# A nanobody against a bacterial SH3b domain

A lone tryptophan sits among the short strands and glycine-rich loops that form this nanobody's site on an SH3b domain-containing protein from a Pseudonocardiales bacterium. Every structure and every shift in binding described here comes from computation, not experiment.

Target sequence: MGASTVVACGVSYPAKDPSGWHRFPANTVTLRSGPSNSCIQTGQGMHDQLAQYLCYTPGEGGTWTFLRNASTGEQGWVRDDLLSGGGSQVPCEDNPPPAFVNPS

Starting nanobody: EVQLLESGGGEVQPGGSLRLSCAASGSIISEHSMSWYRQAPGKQREWVSTIFSEGYTDYAESVKGRFTISRDNAKNTLYLQMSSLRAEDTAVYYCARSHFGDPGPPTKQYYWGQGTLVTVKP

Predicted structure:
């Protein structure tokens, strides 16, 4: 019996990641209102646009990066496996909560 | 049981070429983002390139135009074609698969191979 990780939509964080600009690696990279596919789309990234990574947190399926599309001003969460360099390396919280409770 | 086995490393002169291979088992590489990383002596492991499940590719600026990532889905094998090699490309090169989508706690860790050494002579 497994417990699902509950993720919040509508979460934002201040900039914590100093790594500069990162190109979106594909067209139509979906930005979401939280680190889950169940959160609504808040924007998108296109291959010729740049993102500012802000921080990362655990979410649905893995870790997600909160970012701002520098070309559009849109902000949102993107799966780290869809981002250049695997996304942000800076956690959004200093002591991130457990993202998953493993049932015994 | 994801296993990644790199090969193809060796010594090469500046300006030379090498092709690295990463044979995968326990996972279908076309369903995941697959990456190459490298680590020079005394340095942190750094990202080199990624091929995404949809086939898009991405490269670190330091290798763009010189390295090409590809895959052969029938052989379940990832490649890195390296050309115009420079002394600063000397490193152990690692094949990597993200844990994204796997059961268990979310993690920034990857499945890693054991690495293959590339030495570009000065």
């Amino acid at each position: 019996m497994g417990a699902s990780t509950v993720v919040a939509c509508g979460v934002s964080y201040p900039a914590k990641d100093p790594s500069g600009w990162h190109r979106f690696p594909a067209n139509t990279v979906t930005l979401r209102s939280g680190p889950s596919n169940s959160c609504i789309q808040t924007g998108q990234g296109m291959h010729d646009q740049l993102a500012q990574y802000l921080c990362y947190t655990p979410g649905e399926g893995g870790t997600w990066t909160f970012l701002r599309n520098a070309s559009t001003g849109e902000q949102g969460w993107v799966r780290d496996d869809l981002l250049s360099g695997g996304g942000s390396q800076v956690p959004c919280e200093d002591n991130p909560p457990p993202a998953f409770v493993n049932p015994s | 049981e994801v296993q990644l086995l790199e090969s193809g490393g060796g010594e090469v002169q500046p300006g030379g070429s090498l092709r690295l291979s990463c044979a995968a088992s326990g996972s279908i590489i076309s369903e995941h983002s697959m990456s190459w990383y490298r680590q020079a002596p005394g340095k942190q492991r750094e990202w080199v390139s990624t091929i995404f499940s949809e086939g898009y590719t991405d490269y670190a600026e330091s290798v763009k135009g010189r390295f090409t990532i590809s895959r052969d889905n029938a052989k379940n094998t990832l490649y890195l074609q390296m050309s115009s090699l420079r002394a600063e490309d000397t490193a152990v090169y690692y094949c990597a698969r993200s844990h994204f989508g796997d059961p268990g706690p979310p993690t920034k860790q990857y499945y890693w191979g054991q690495g293959t050494l590339v030495t570009v002579k000065p």

Residues are numbered sequentially along each chain, not by an antibody scheme. All changes are in the binder, and each design builds on the best design so far.

## 1. Ser98 to Gln and Pro105 to Leu

What happens when two CDR3 residues grow at once? Ser98 only grazes the target's Asp81, while Pro105 rests against the target's Phe100.

Predicted binding is much weaker, and both changes are dropped. The nanobody no longer has a reliable modelled position on the target. Glutamine may crowd the interface, or losing proline may loosen the loop, but this design cannot separate the two effects.

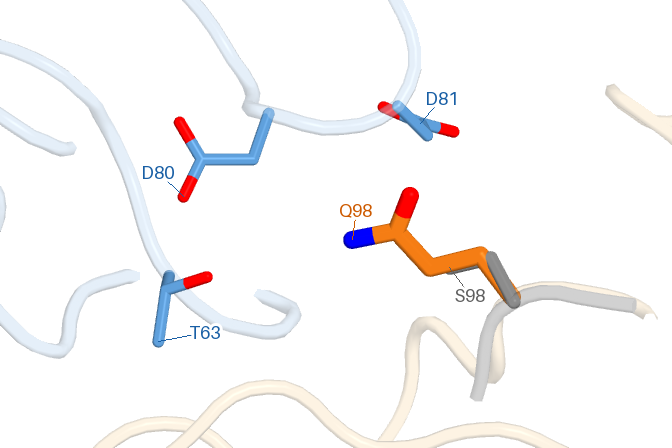
Ser98 to Gln, with the old side chain in gray, the new one in orange, and the target's Thr63, Asp80 and Asp81 in blue. Only one of the repeated predictions is pictured each time, with dashes for its possible hydrogen bonds; the discussion ignores those that don't recur across predictions.

## 2. Phe52 to Trp and Tyr56 to Ile

How does CDR2 respond when one ring is enlarged and another removed? Phe52 lies against the target's Pro25, Asp81 and Leu82, and the binder's Tyr56 against the target's Ala26.

This design is a poorer predicted binder, so the starting design stays. Trp52 touches the target's Pro25, Leu82 and Ser84 and hydrogen bonds to its Asp81 backbone, while Ile56 still meets Ala26. The binder's Asp58, however, loses contact with Pro25. The larger ring may disturb its neighbors, though either change could be responsible.

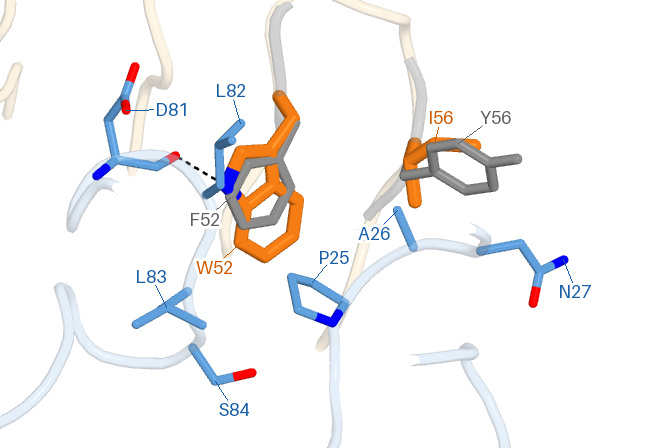
Phe52 to Trp and Tyr56 to Ile, beside the target's Pro25, Ala26, Asp81, Leu82 and Ser84.

## 3. Gly104 to Thr

What does a branched side chain do in place of Gly104, a CDR3 residue with no lasting target contact?

Computed binding goes down sharply, and glycine is kept. No dependable arrangement of the complex emerges. Glycine allows backbone angles that threonine resists, so the loop may need it to take its shape.

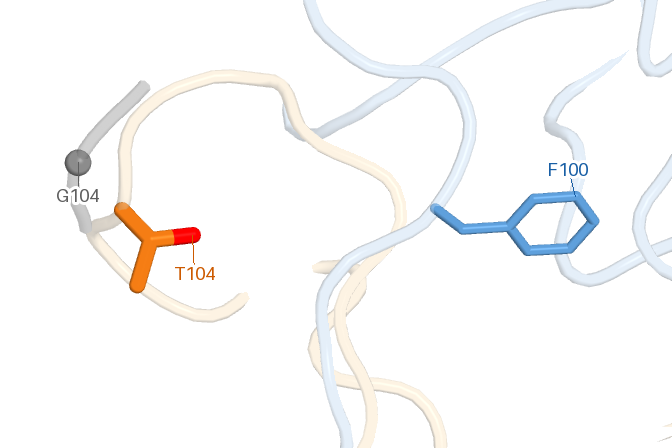
Gly104 to Thr, shown with the target's Phe100.

## 4. Ser33 to Ile

How does a hydrophobic residue fare at this CDR1 position? Ser33 hydrogen bonds to the backbone of the target's Asp81.

The change is computed to be highly unfavorable and is set aside. The binder's placement becomes uncertain. Isoleucine has no hydroxyl, and it probably pushes nonpolar bulk against groups that need water or a hydrogen-bond partner.

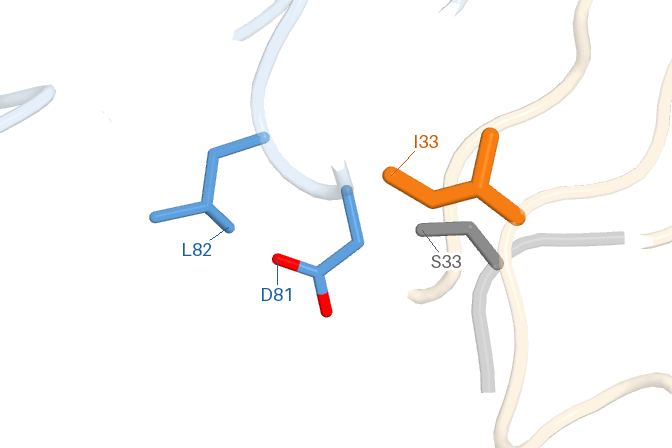
Ser33 to Ile, next to the target's Asp81 and Leu82.

## 5. Pro106 to Gly

What follows from trading a rigid CDR3 residue for a flexible one? Pro106 nestles against the target's Pro58 and Gly62.

The trade is predicted to weaken binding greatly, so proline remains. The modelled complex is too uncertain to show contacts. Glycine likely costs both the ring's close fit and the stiffness that holds the loop ready to bind.

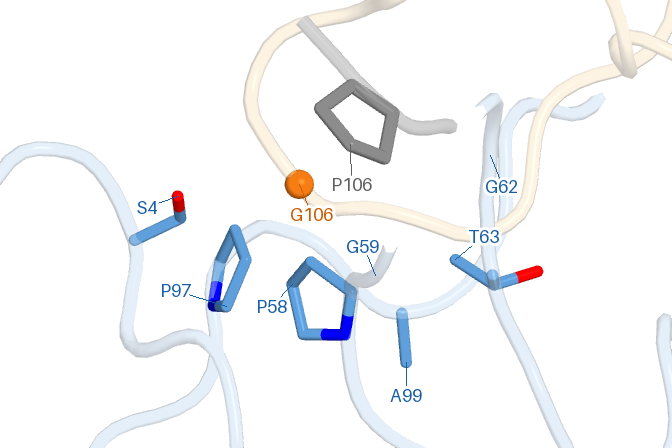
Pro106 to Gly, with the target's Pro58, Gly59, Gly62 and Thr63.

## 6. Ser98 to His

What if Ser98, which just brushes the target's Asp81, becomes a ring while Pro105 is left alone?

The result is a far poorer predicted binder and is not kept. It finds no convincing fit on the target. With only one residue changed, this suggests that position 98 has little room for more than serine.

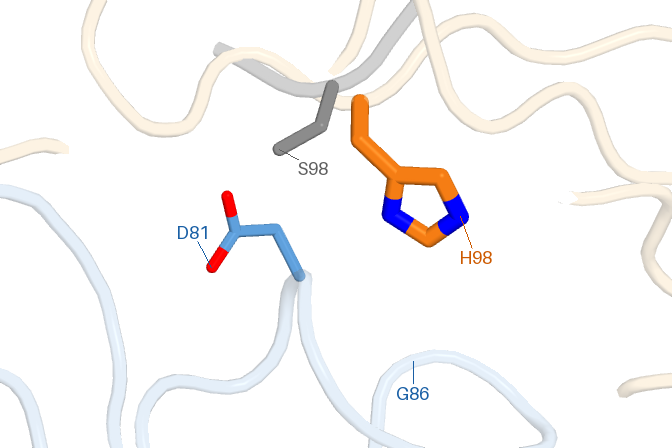
Ser98 to His, near the target's Asp81 and Gly86.

## 7. Phe100 to Gln

How does a polar amide compare with the binder's Phe100? This CDR3 ring sits against the target's Gly61, Gly62, Arg79, Asp81 and Trp64, the site's tryptophan.

Predicted binding is far weaker, and phenylalanine stays. No trustworthy bound structure results. A flat ring can cover tryptophan, glycine backbone and the length of an arginine, which a flexible amide probably cannot match.

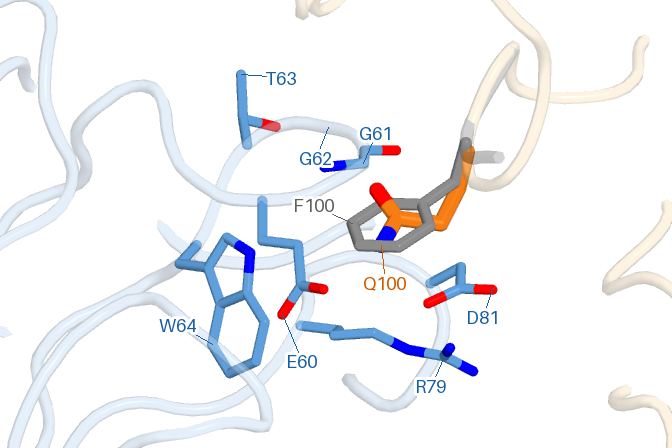
The binder's Phe100 to Gln, among the target's Gly61, Gly62, Trp64, Arg79 and Asp81.

## 8. Tyr56 to Ser

What comes of shrinking the binder's Tyr56, the CDR2 ring that leans on the target's Ala26?

Computed binding goes up, making this the best design so far. Ser56 hardly reaches Ala26, but the binder's Ser33 now packs against the target's Asp81, and framework Trp47 against the target's Ser84. Removing the ring may let the nanobody settle closer to that target loop.

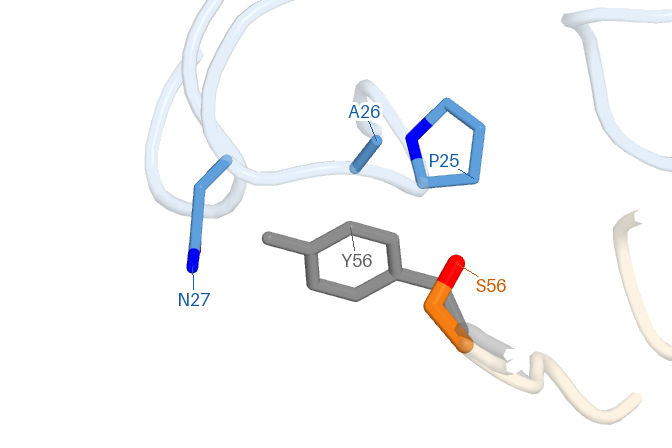
The binder's Tyr56 to Ser, beside the target's Pro25, Ala26 and Asn27.

## 9. Gly104 to Lys

With Ser56 in place, what does a long, positive side chain do at CDR3 position 104? The glycine there still has no regular partner on the target.

Lysine is computed to be strongly unfavorable and is discarded. The nanobody cannot be placed with confidence. Since lysine and threonine are so different, the loss of glycine's backbone freedom is a plausible common cause.

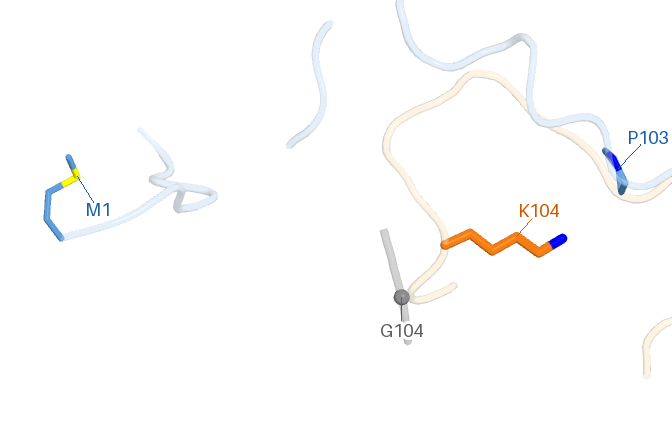
Gly104 to Lys, shown with the target's Met1 and Pro103.

## 10. Ser33 to Thr

What if Ser33 in CDR1, now resting against the target's Asp81, gains a methyl group but keeps its hydroxyl?

Predicted binding is about the same, so serine is retained. Thr33 touches Asp81 and hydrogen bonds to its backbone. Threonine is branched like isoleucine, which suggests that polarity matters more here than branching.

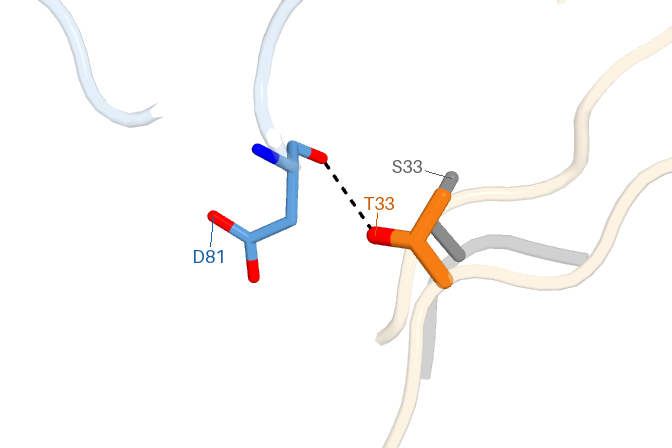
Ser33 to Thr, next to the target's Asp81.

## 11. Phe52 to Leu

How does a smaller hydrophobic residue fare in place of Phe52? This CDR2 ring currently contacts the target's Pro25, Asp81, Leu82 and Leu83.

The change is predicted to strengthen binding, and Leu52 joins Ser56 in the best design so far. Leucine touches only Pro25 and Leu82. Elsewhere, the binder's Thr50 and Tyr110 gain hydrogen bonds to the backbone of the target's Gly85, and Ser56 closes on the target's Ala26. Less bulk seems to give the neighboring residues a better fit.

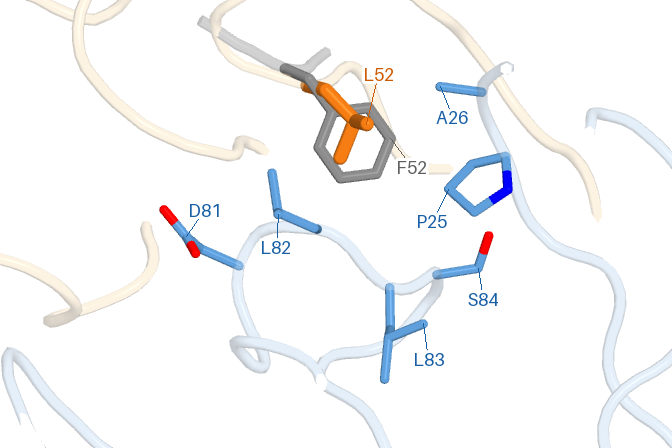
Phe52 to Leu, with the target's Pro25, Asp81, Leu82 and Leu83.

## 12. Gly104 to Glu

What about a negative charge in place of Gly104, which still makes no consistent contact with the target?

Computed binding goes down, and glycine stays. Glu104 finds no steady partner either, so contacts do not explain the loss. The penalty is milder than those of threonine and lysine in earlier designs, but it again suggests a CDR3 shape that suits glycine.

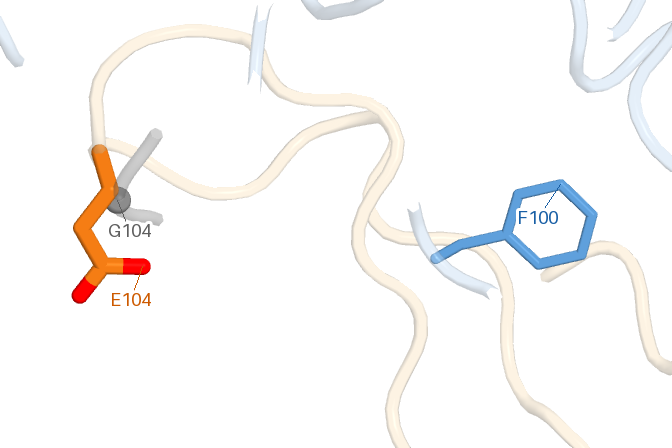
Gly104 to Glu, shown with the target's Phe100.

## 13. Ser98 to Arg

What happens when a positive charge replaces Ser98, which lies just within reach of the target's Asp81?

This design is a much poorer predicted binder and goes no further. Arg98 does form a salt bridge with the target's Asp80 and a hydrogen bond to its Thr63, and the binder's Ser33 regains its bond to the Asp81 backbone. However, the binder's Thr50 loses its bond to the target's Gly85. Fitting a large residue here apparently costs more than the new contacts return.

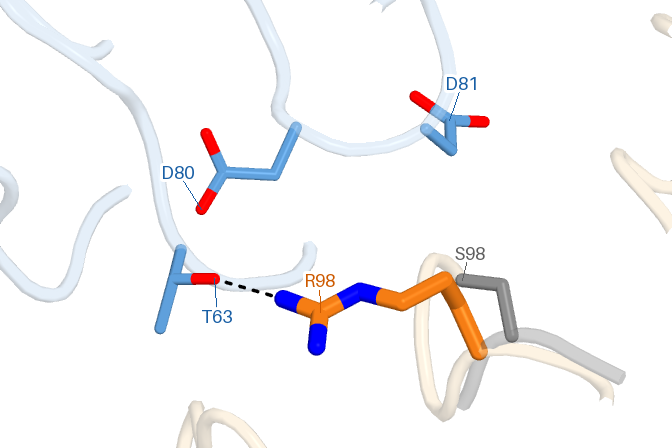
Ser98 to Arg, near the target's Thr63, Asp80 and Asp81.

## 14. Ser56 to Lys

How does a long, charged residue compare with Ser56, which sits against the target's Ala26?

Lysine is predicted to weaken binding severely, so serine remains. Lys56 still touches Ala26, but the hydrogen bond from the binder's Thr50 to the target's Gly85 disappears. As with tyrosine, bulk here may keep CDR2 from seating closely, and the charge could also contribute.

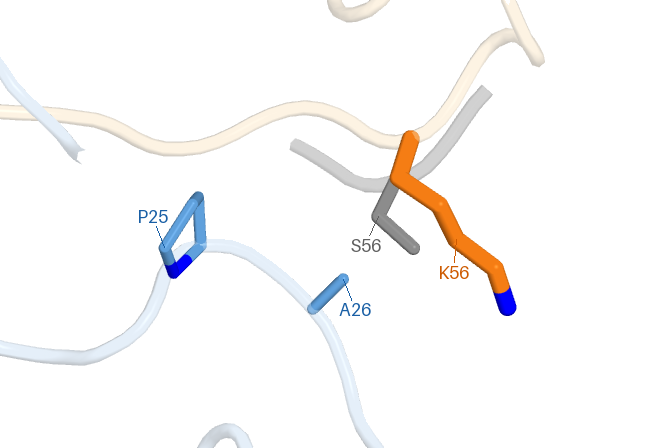
Ser56 to Lys, beside the target's Pro25 and Ala26.

## 15. Phe100 to Gln

How does this change play out now that Leu52 and Ser56 are present? The binder's Phe100 still covers the target's Gly61, Gly62, Trp64, Arg79 and Asp81.

Computed binding again goes down steeply, and the ring is kept. Once more the complex has no reliable structure, suggesting that the altered CDR2 cannot make up for this CDR3 anchor.

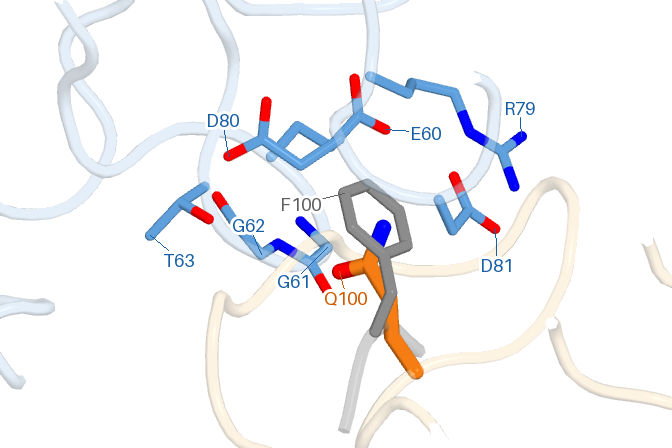
The binder's Phe100 to Gln, with the variant laid onto the earlier design's pose near the target's Gly61, Gly62, Arg79 and Asp81.

## 16. Ser33 to Glu and Ser56 to Gly

What results from adding an acid to CDR1 while removing a side chain from CDR2? Ser33 touches the target's Asp81, and Ser56 its Ala26.

Predicted binding is stronger, and both changes enter the best design so far. Glu33 lies against Asp81, Gly56 skims the target's Pro25, and framework Lys64 now packs against the target's Arg23. Two of these pairings bring like charges together, so the contacts do not readily explain the gain. Glycine fits the trend toward small residues at position 56, but neither change can be credited alone.

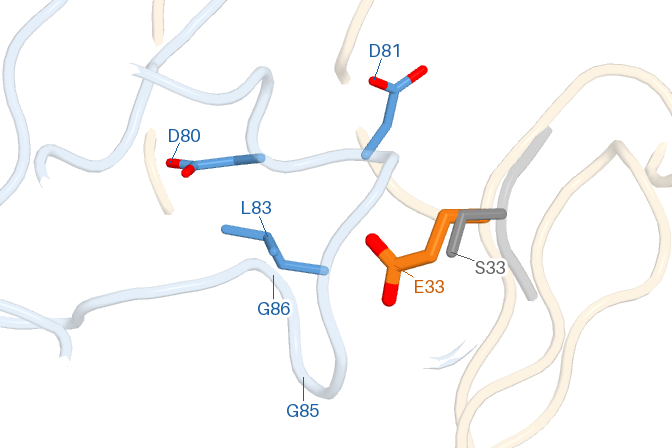
Ser33 to Glu, with the target's Asp80, Asp81, Leu83, Gly85 and Gly86.

## 17. Asp58 to Gly

What if another CDR2 side chain is removed? Asp58 forms a salt bridge with the target's Arg23, touches its Pro25 and Ser84, and hydrogen bonds to Ser84.

The change is computed to be very unfavorable, so aspartate stays. The nanobody docks differently, with Gly58 faintly touching the target's Leu50, Ala70 and Ser71. The aspartate's charge pairing and hydrogen bond probably help hold the binder at its original site.

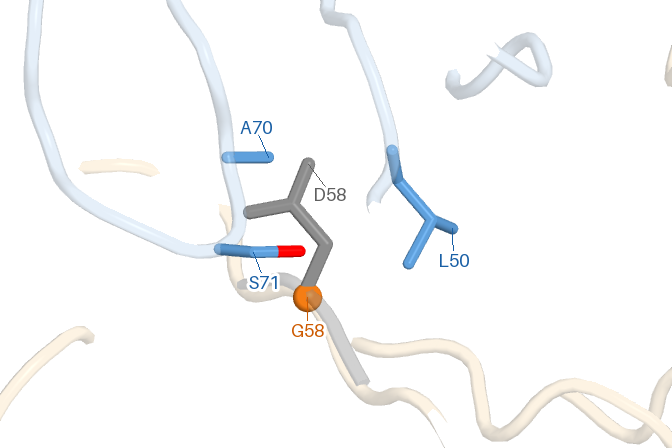
Asp58 to Gly, with the old binder laid onto the new pose near the target's Leu50, Ala70 and Ser71.

## Which design ranks highest?

Design 16 is the best overall, with a confidently modelled interface. It is a far better predicted binder than the start, from which it differs by Ser33 to Glu, Phe52 to Leu and Tyr56 to Gly.

Its sequence: EVQLLESGGGEVQPGGSLRLSCAASGSIISEHEMSWYRQAPGKQREWVSTILSEGGTDYAESVKGRFTISRDNAKNTLYLQMSSLRAEDTAVYYCARSHFGDPGPPTKQYYWGQGTLVTVKP

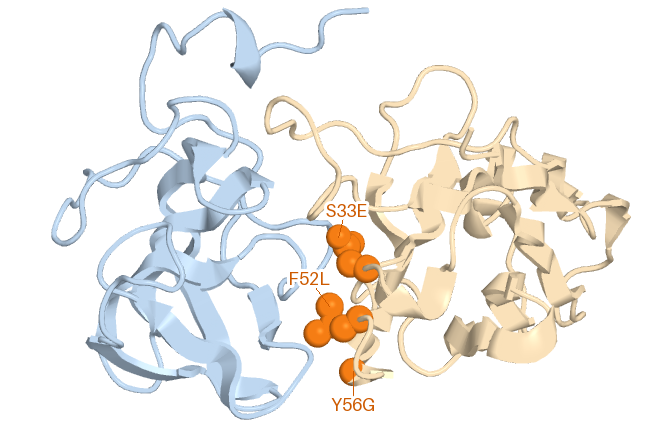
The whole final complex, with the target in pale blue, the binder in pale orange, and side chains that differ from the start as orange spheres.

## What does this target want from a binder?

In CDR3, the predictions favor an aromatic ring at position 100 against the target's Trp64 and Arg79, and proline at 106 against its Pro58 and Gly62. The binder's Lys108, never varied, adds a modelled salt bridge to the target's Asp80 and hydrogen bonds to the backbone of its Gly86 and Ser88.

In CDR2, they favor aspartate at 58 facing the target's Arg23 and Ser84, a medium hydrophobic residue such as leucine at 52, and a small residue at 56. Trimming these last two appears to help the binder's Trp47, Thr50 and Tyr110 reach the target loop around Ser84 and Gly85. In CDR1, position 33 suits a polar residue: serine, threonine or, at least alongside Gly56, glutamate.

The predictions argue against bulk at 56 or 98, isoleucine at 33, and giving up the binder's Asp58, Phe100 or Pro106. They also favor leaving Ser98 and Gly104 alone, although these make little or no contact with the target.